Mutations in a minibinder against a Holdemania response regulator receiver domain protein

The target is a response regulator receiver domain protein from Holdemania, and the sequence shown may cover only part of it. The site combines helical surface with neighboring loops, where nonpolar patches lie beside acidic residues and an arginine.

Target sequence: MKIAVIDDSAEDRKLLAEKIQNFCLRESLIYEIRSFSSGNEFLQASRADWDIIFLDIFMNEIDGMTLARTLRGNNVHSLIVFTTSSRDYAIESYDVRAFHYLVKPIPQDKLDEVLRLSEKSIRSRNHYIEVKEGRIMARVLVRDIMYTDYYNHYIQIHTSNRMIKTYMSFAEFSPLLLKYKQFISPYRNCMINMDYVQQMDDHDFLMKDQVQIPINRARKGEIRQAYADYSFKRLNEG

Starting binder, 72 residues: MSKEELEYRMRLMDAYERVIAEAKAKGENLSFEEKMAKVRKWAKRQGIPQGVTERFVKAVGIIMKVLREFAQ

Backbone model:
Amino acid sequence: MKIAVIDDSAEDRKLLAEKIQNFCLRESLIYEIRSFSSGNEFLQASRADWDIIFLDIFMNEIDGMTLARTLRGNNVHSLIVFTTSSRDYAIESYDVRAFHYLVKPIPQDKLDEVLRLSEKSIRSRNHYIEVKEGRIMARVLVRDIMYTDYYNHYIQIHTSNRMIKTYMSFAEFSPLLLKYKQFISPYRNCMINMDYVQQMDDHDFLMKDQVQIPINRARKGEIRQAYADYSFKRLNEG
Amino acid sequence: MSKEELEYRMRLMDAYERVIAEAKAKGENLSFEEKMAKVRKWAKRQGIPQGVTERFVKAVGIIMKVLREFAQ
């Protein structure tokens, strides 16, 4: 889950981010949390791929209601959760199709409920795989997987914030991802998500996290063609 | 910001959304400035303080500039 927290109060912003992080850790969720002190700062991050926006209403220059309504009018479909000291705008939050409205101080149990509903909504919109991480089943959004490798009997699933280890052979694991068009295996026991490739050179994929993944020499032409075809199709679809 | 200004801004946003919906129904492709000219005219008729209207227009303008940069 990619989570933005927008609040001009440093104390409120920090407390909310900590409570969100605590929930994500308890639930073994893949997450990224970024905090912003203003609507301007949020907009300068140059990102439109937030899953959830926790948004204070009373902020200077760009108030939370204006921001929310403008985003909705321009096809930004992030879940919006208003956080505010006032109950007076709950009806208006419904009109902007806000996901929830939380009055400060926000109880942990209320935030947990909202985050569970948010996670369920995100899963219903996205493909995921289920893998055993220790004794717990982990649900991993396919879009969050950058690449996988294999080490010492474990598949290692690399995501934006953590690596997930699952006891599986590559032969058992690879079908879970290769059915999705964005995945290829450029090297033995390795798969990449082509959406996370920054650059392809003659011998390697450079991933957006700066990791280099070698291309099998014997299959170089095949792998380079697959990436070229995928990139062409994505440009024509976007 | 004050509660009073927020409430004015919500009315201004309602007007802005109506301008967008009317242009869409007519098949018109209005610029941001053309839309805001209609909002300003409506706001003046409603007695909304000009300072509040201009702060609202500025706020929406900042958001729209960024959203257009995302689009291309």

None of these binders has been made or assayed; all structures and outcomes are computed predictions.

In the starting model, binder helix 1 lies against target Phe58, Asp63, Arg69 and Tyr89, while helix 3 covers target Leu43, Ile62, Thr66 and Thr70. Each round applies script-chosen binder mutations to the working design, the best so far, and is judged against it.

Round 1. Lys3Phe + Met13Ile ranks about the same, so the starting binder remains the working design. Binder Phe3 rests on target Phe58, giving up the lysine's salt bridge to Asp88 and contact with Tyr89. Binder Ile13 keeps target Arg69 but no longer reaches Thr66, and binder Glu7 loses its hydrogen bond to target Tyr89. These contacts may be dispensable, or the new aromatic packing may offset their loss.

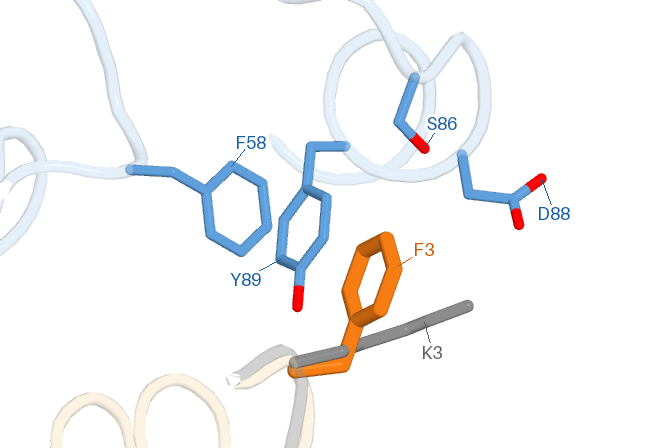
Lys3Phe is shown with the old side chain in gray, the new one in orange, and target Phe58, Ser86, Asp88 and Tyr89 in blue. These views use one predicted model apiece and draw its polar contacts as dashes; the text follows the consensus of the predictions, so the two can differ.

Round 2. Ala59Arg + Ile62Phe is predicted to bind far worse and is discarded. Binder Ala59 and Ile62 both sit against the target's own Ile62. The variant cannot be placed reliably on the target, so crowding by the two larger side chains is only a possible explanation.

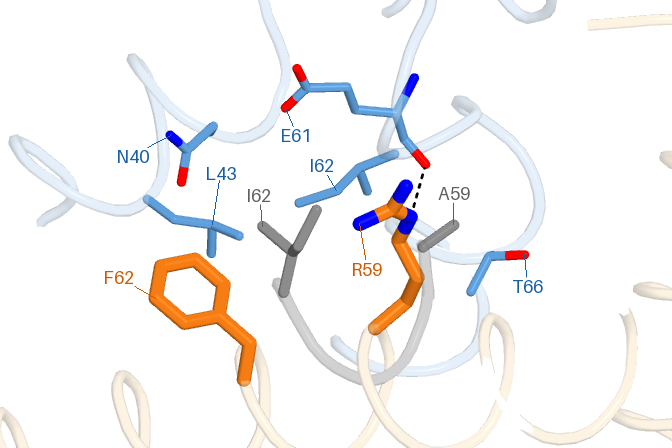
Ala59Arg + Ile62Phe is shown with target Asn40, Leu43, Glu61, Ile62 and Thr66.

Round 3. Met1Arg + Asp14Tyr brings a large predicted loss and is dropped. Originally, binder Met1 touches target Asp63 and makes a backbone hydrogen bond to Asn60, while binder Asp14 pairs with target Arg69. No dependable bound structure emerges. Tyrosine lacks the charge for that salt bridge, though either mutation could be responsible.

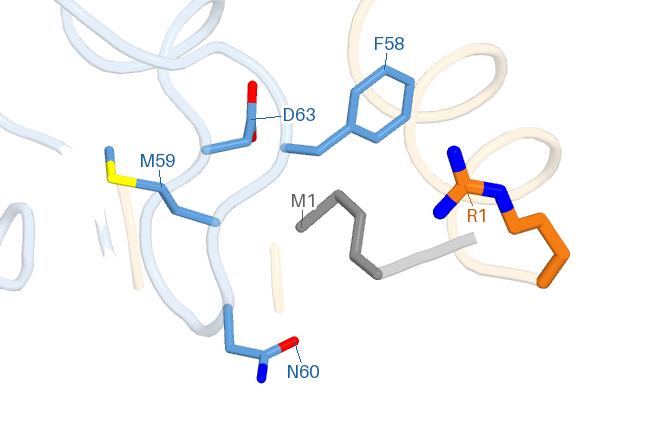
Met1Arg, overlaid on the earlier design's pose, is shown with target Phe58, Met59, Asn60 and Asp63.

Round 4. Met1Tyr + Met13Trp ranks far lower and is not kept. Rigid rings replace flexible methionines, which in the working design fit against target Asp63 (binder Met1) and target Thr66 and Arg69 (binder Met13). The rings may be hard to accommodate, but the variant's placement is too uncertain to tell.

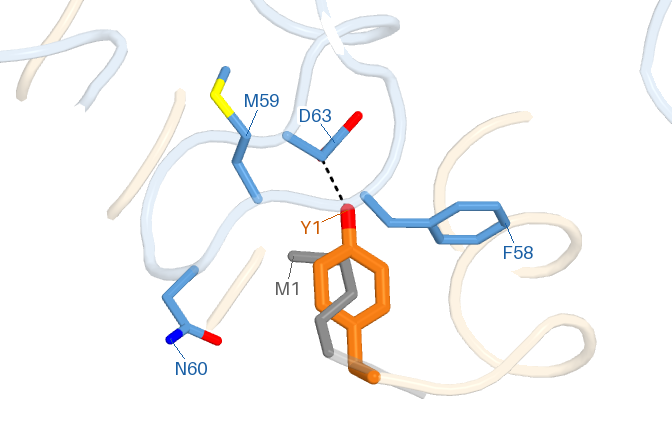
Met1Tyr is shown with target Phe58, Met59, Asn60 and Asp63.

Round 5. Met1Ile + Lys3Arg is predicted to bind better and becomes the working design. Binder Ile1, in the N-terminal loop, retains the contacts with target Asn60 and Asp63 and adds packing against Phe58 and Met59. Binder Arg3 preserves the salt bridge to target Asp88 and adds a hydrogen bond to Tyr89, as its broad guanidinium group allows. Both mutations build on existing contacts, and either could supply the gain.

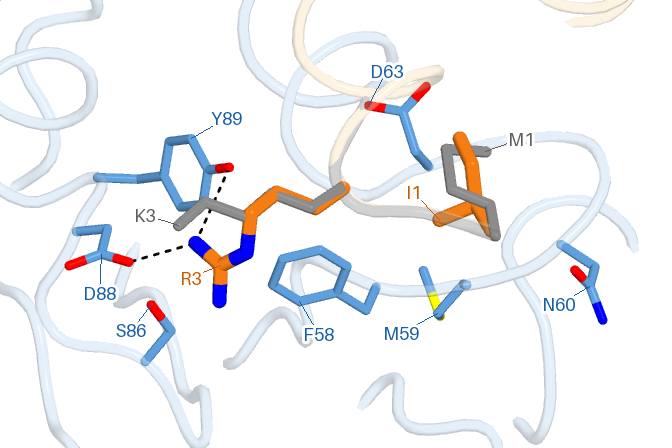
Met1Ile + Lys3Arg is shown with target Phe58, Met59, Asn60, Asp63, Ser86, Asp88 and Tyr89.

Round 6. Leu6Asn + Val66Pro is predicted to destabilize the complex severely and is set aside. Binder Leu6 nestles among target Ile57, Phe58, Asp63 and Tyr89, and binder Val66 meets target Leu43. The variant has no trustworthy pose, but asparagine is a poor match for a largely nonpolar patch, and proline could disrupt helix 3.

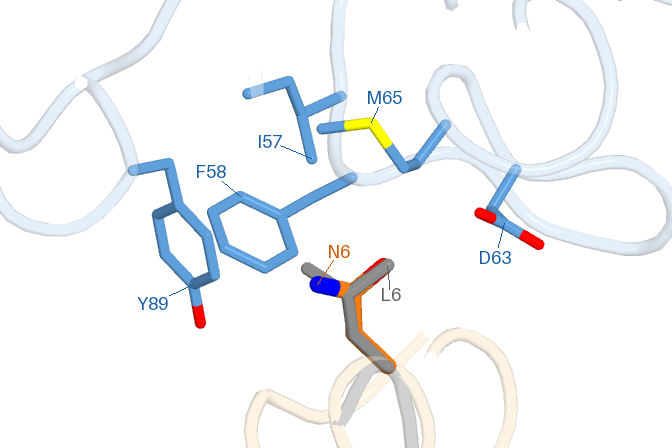
Leu6Asn is shown with target Ile57, Phe58, Asp63, Met65 and Tyr89.

Round 7. Phe56Gln + Ile63Leu ranks far lower, leaving the working design in place. Binder Gln56 replaces ring packing on target Thr66 with a hydrogen bond. Binder Leu63 touches the same target residues as isoleucine: Leu43, Ile62, Thr66, Leu67 and Thr70. Farther along, binder Met64 loses target Thr70 and binder Phe70 loses target Arg47, which suggests that helix 3 sits differently.

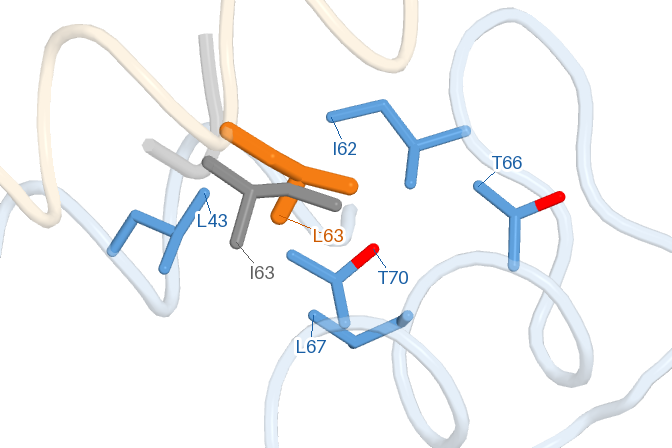
Ile63Leu is shown with target Leu43, Ile62, Thr66, Leu67 and Thr70.

Round 8. Ser2Trp + Ile63Thr gives a large predicted loss and is discarded. Binder Ser2 only grazes target Phe58, and tryptophan finds no lasting contact. Binder Thr63 holds target Leu43 and Thr70 but loses Ile62, Thr66 and Leu67, so this smaller, more polar side chain probably underfills the patch.

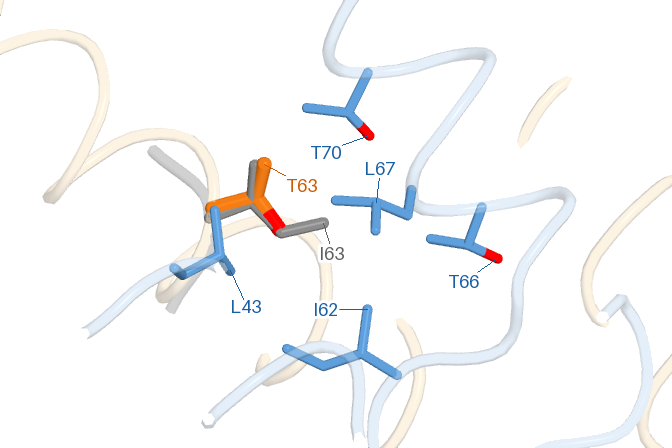
Ile63Thr is shown with target Leu43, Ile62, Thr66, Leu67 and Thr70.

Round 9. Arg3Tyr + Ile63His is predicted to bind far worse and is dropped. The pair removes the charge facing target Asp88 and substitutes a polar ring for the isoleucine beside target Leu43 and Leu67. Either change could hurt, and the modelled arrangement is too doubtful to reveal new contacts.

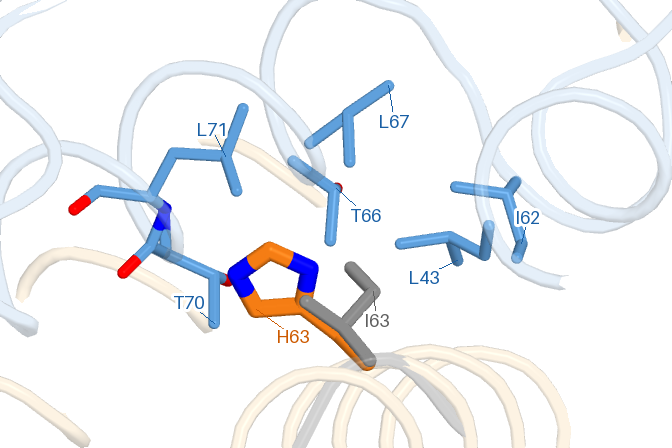
Ile63His, overlaid on the earlier design's pose, is shown with target Leu43, Ile62, Thr66, Leu67, Thr70 and Leu71.

Round 10. Ala59Gln + Glu69Asp ranks lower and is not carried forward. Binder Gln59 reaches target Glu61 as well as Ile62, but binder Ile62 loses its contact with target Ile62. Binder position 69 has no stable target partner in either form. As in round 2, a larger residue at binder position 59 may interfere with neighboring packing.

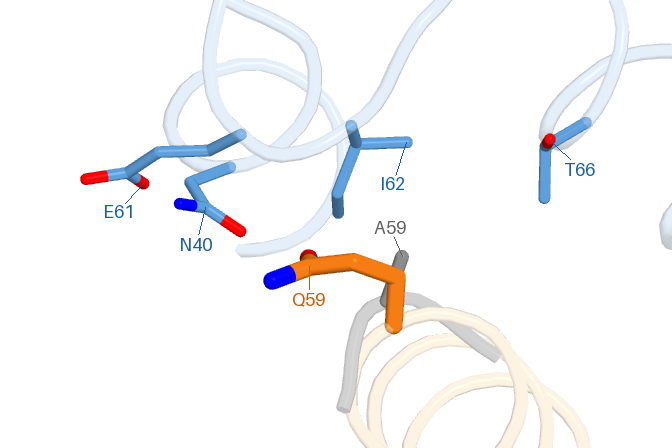
Ala59Gln is shown with target Asn40, Glu61, Ile62 and Thr66.

Round 11. Arg3Tyr + Glu17Asp is predicted to destabilize the complex and is set aside. Binder Tyr3 lies against target Phe58 and Tyr89 and hydrogen-bonds to Ser86, but forfeits the salt bridge to Asp88. Binder Asp17 still pairs with target Arg69, although its shorter reach may give poorer geometry. The two effects cannot be separated.

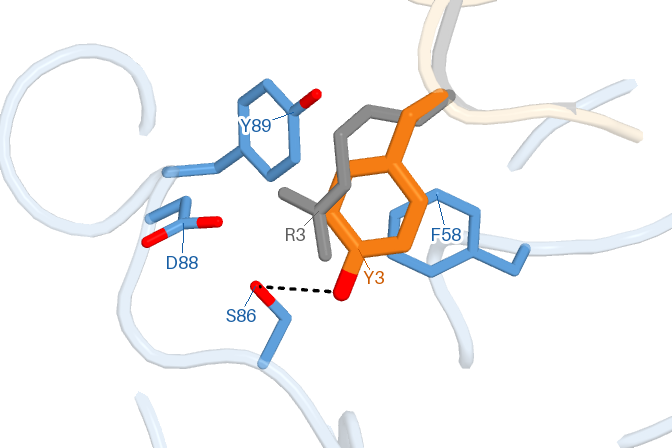
Arg3Tyr is shown with target Phe58, Ser86, Asp88 and Tyr89.

Round 12. Phe56Trp + Phe70Leu yields a predicted gain and becomes the working design. Binder Leu70 contacts target Ser46, Arg47 and Ala48, whereas phenylalanine in the previous working design misses Ala48. Binder Trp56 only brushes target Thr66, where phenylalanine packed, and binder Met13 shifts from target Thr66 to Thr70. Leucine may fit the target loop more closely, but neither mutation is examined alone.

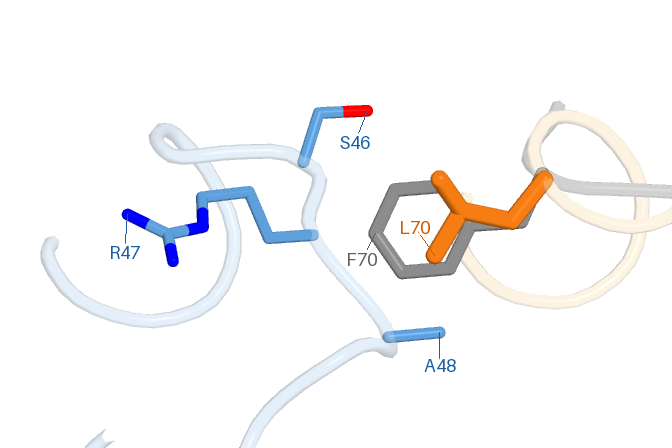
Phe70Leu is shown with target Ser46, Arg47 and Ala48.

Round 13. Arg9Lys + Glu17Gln is predicted to bind worse and is discarded. Binder Arg9 forms a salt bridge with target Asp63 and a hydrogen bond to the Glu61 backbone; lysine, despite its equal charge, merely skims this surface. Binder Gln17 reduces the salt bridge with target Arg69 to a hydrogen bond. Both changes plausibly weaken the polar anchoring of helix 1.

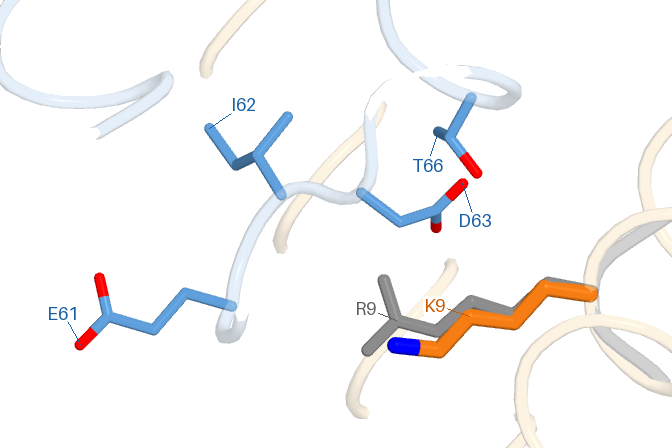
Arg9Lys is shown with target Glu61, Ile62, Asp63 and Thr66.

Round 14. Arg3Thr + Ala71Arg leaves predicted binding essentially unchanged, and the working design stands. Binder Thr3 loses the salt bridge to target Asp88 and makes only glancing contact with Phe58. Binder Arg71 hydrogen-bonds to target Asn74, where alanine had no consistent partner. The effects may cancel, or both may be small.

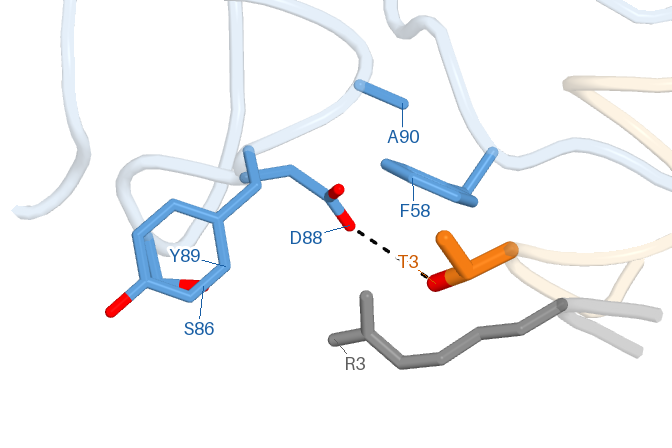
Arg3Thr is shown with target Phe58, Ser86, Asp88, Tyr89 and Ala90.

Round 15. Ser2Arg + Arg3Met ranks about level and is not adopted. Binder Arg2 does not settle on the target, and binder Met3 trades the target Asp88 salt bridge for packing against Phe58. Binder Glu7 loses its hydrogen bond to target Tyr89, and binder Met10 moves from target Tyr89 and Glu92 to Tyr94. This edge of the site appears to accept several arrangements.

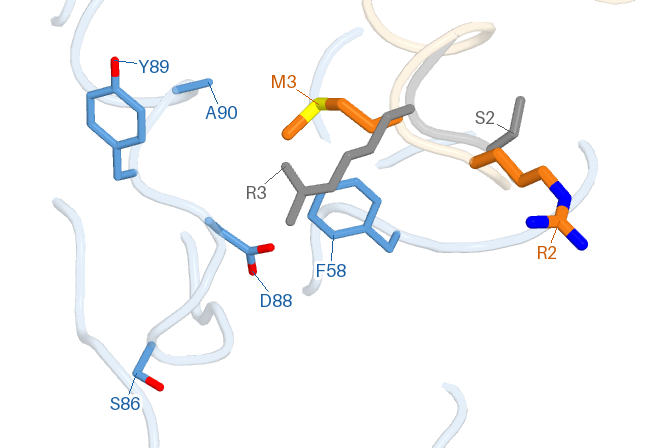
Ser2Arg + Arg3Met is shown with target Phe58, Ser86, Asp88, Tyr89 and Ala90.

Round 16. Ile1Tyr + Met10Pro produces a large predicted loss and is dropped. Binder Tyr1 keeps none of isoleucine's contacts. Binder Pro10 touches target Tyr94 in place of Met65, Tyr89 and Glu92, and the backbone hydrogen bond to Arg69 disappears. Binder Arg3 also loses target Asp88, and binder Leu6 loses target Ile57 and Tyr89, consistent with proline distorting helix 1, though tyrosine may contribute.

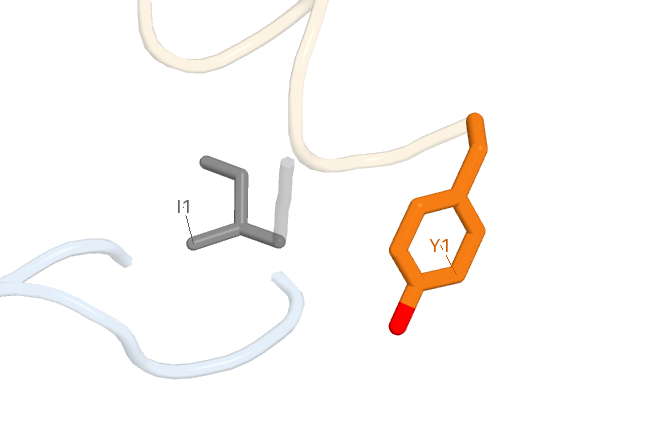
Ile1Tyr is shown with the old binder overlaid on the new pose and no target residue near enough to draw.

Round 17. Ile1Leu + Ile63Leu ranks far lower and is not kept. Binder Leu1 loses target Met59, while binder Leu63 again retains all of isoleucine's partners. Binder Met13 and Met64 both lose target Thr70, and binder Leu70 loses target Ala48. These modest changes do not fully explain the large loss, but the parallel with round 7 suggests that side-chain branching matters at binder position 63.

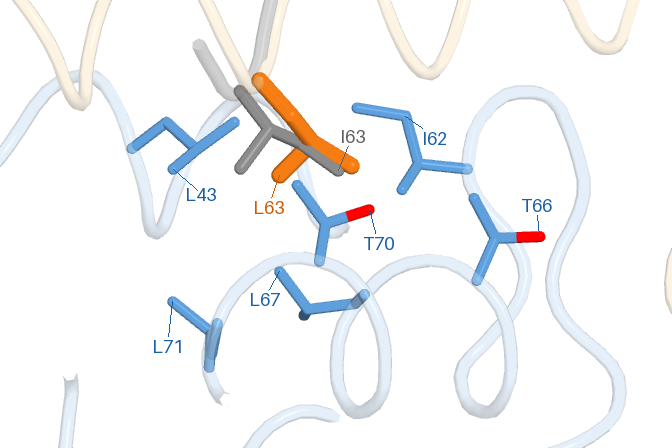
Ile63Leu is shown with target Leu43, Ile62, Thr66, Leu67, Thr70 and Leu71.

The best design overall comes from round 12 and carries Met1Ile + Lys3Arg + Phe56Trp + Phe70Leu. It ranks far higher than the starting binder, and its interface is predicted with confidence.

Final binder: ISREELEYRMRLMDAYERVIAEAKAKGENLSFEEKMAKVRKWAKRQGIPQGVTERWVKAVGIIMKVLRELAQ

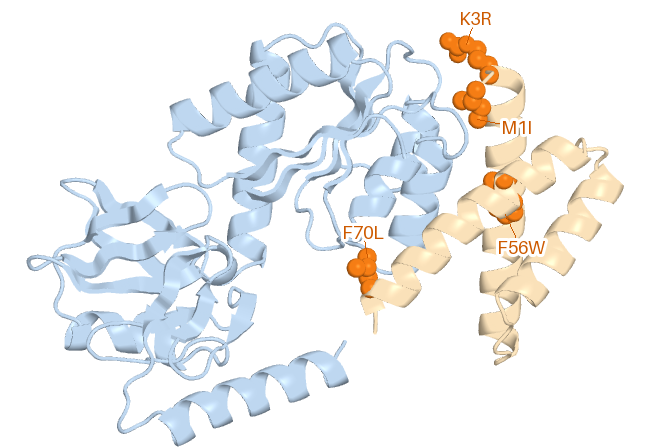
The final complex is shown with the target in pale blue, the binder in pale orange, and side chains that differ from the start as orange spheres.

On binder helix 3, the predictions favor closely fitted nonpolar side chains, above all Ile63 on the patch around target Leu43, Leu67 and Thr70. Every variant with leucine, threonine or histidine there ranks far lower, although each carries a second mutation. They also favor a small residue at binder position 59, beside target Ile62, and binder Trp56 together with Leu70, the latter against the target loop from Ser46 to Ala48.

Toward the binder's N-terminus, the predictions favor nonpolar Ile1, Leu6 and Met10 over the surface around target Phe58, Met65 and Tyr89. Complementary charges flank them: binder Arg9 for target Asp63, and binder Asp14 and Glu17 for target Arg69. Binder position 3 is more tolerant, since its salt bridge can be lost with little net change. The changes to avoid, all inferred from paired mutations, are prolines in the contacting helices, polar residues on the nonpolar patches, tyrosine or arginine at binder position 1, added bulk at position 59, and weakening of the charge pairs with target Asp63 and Arg69.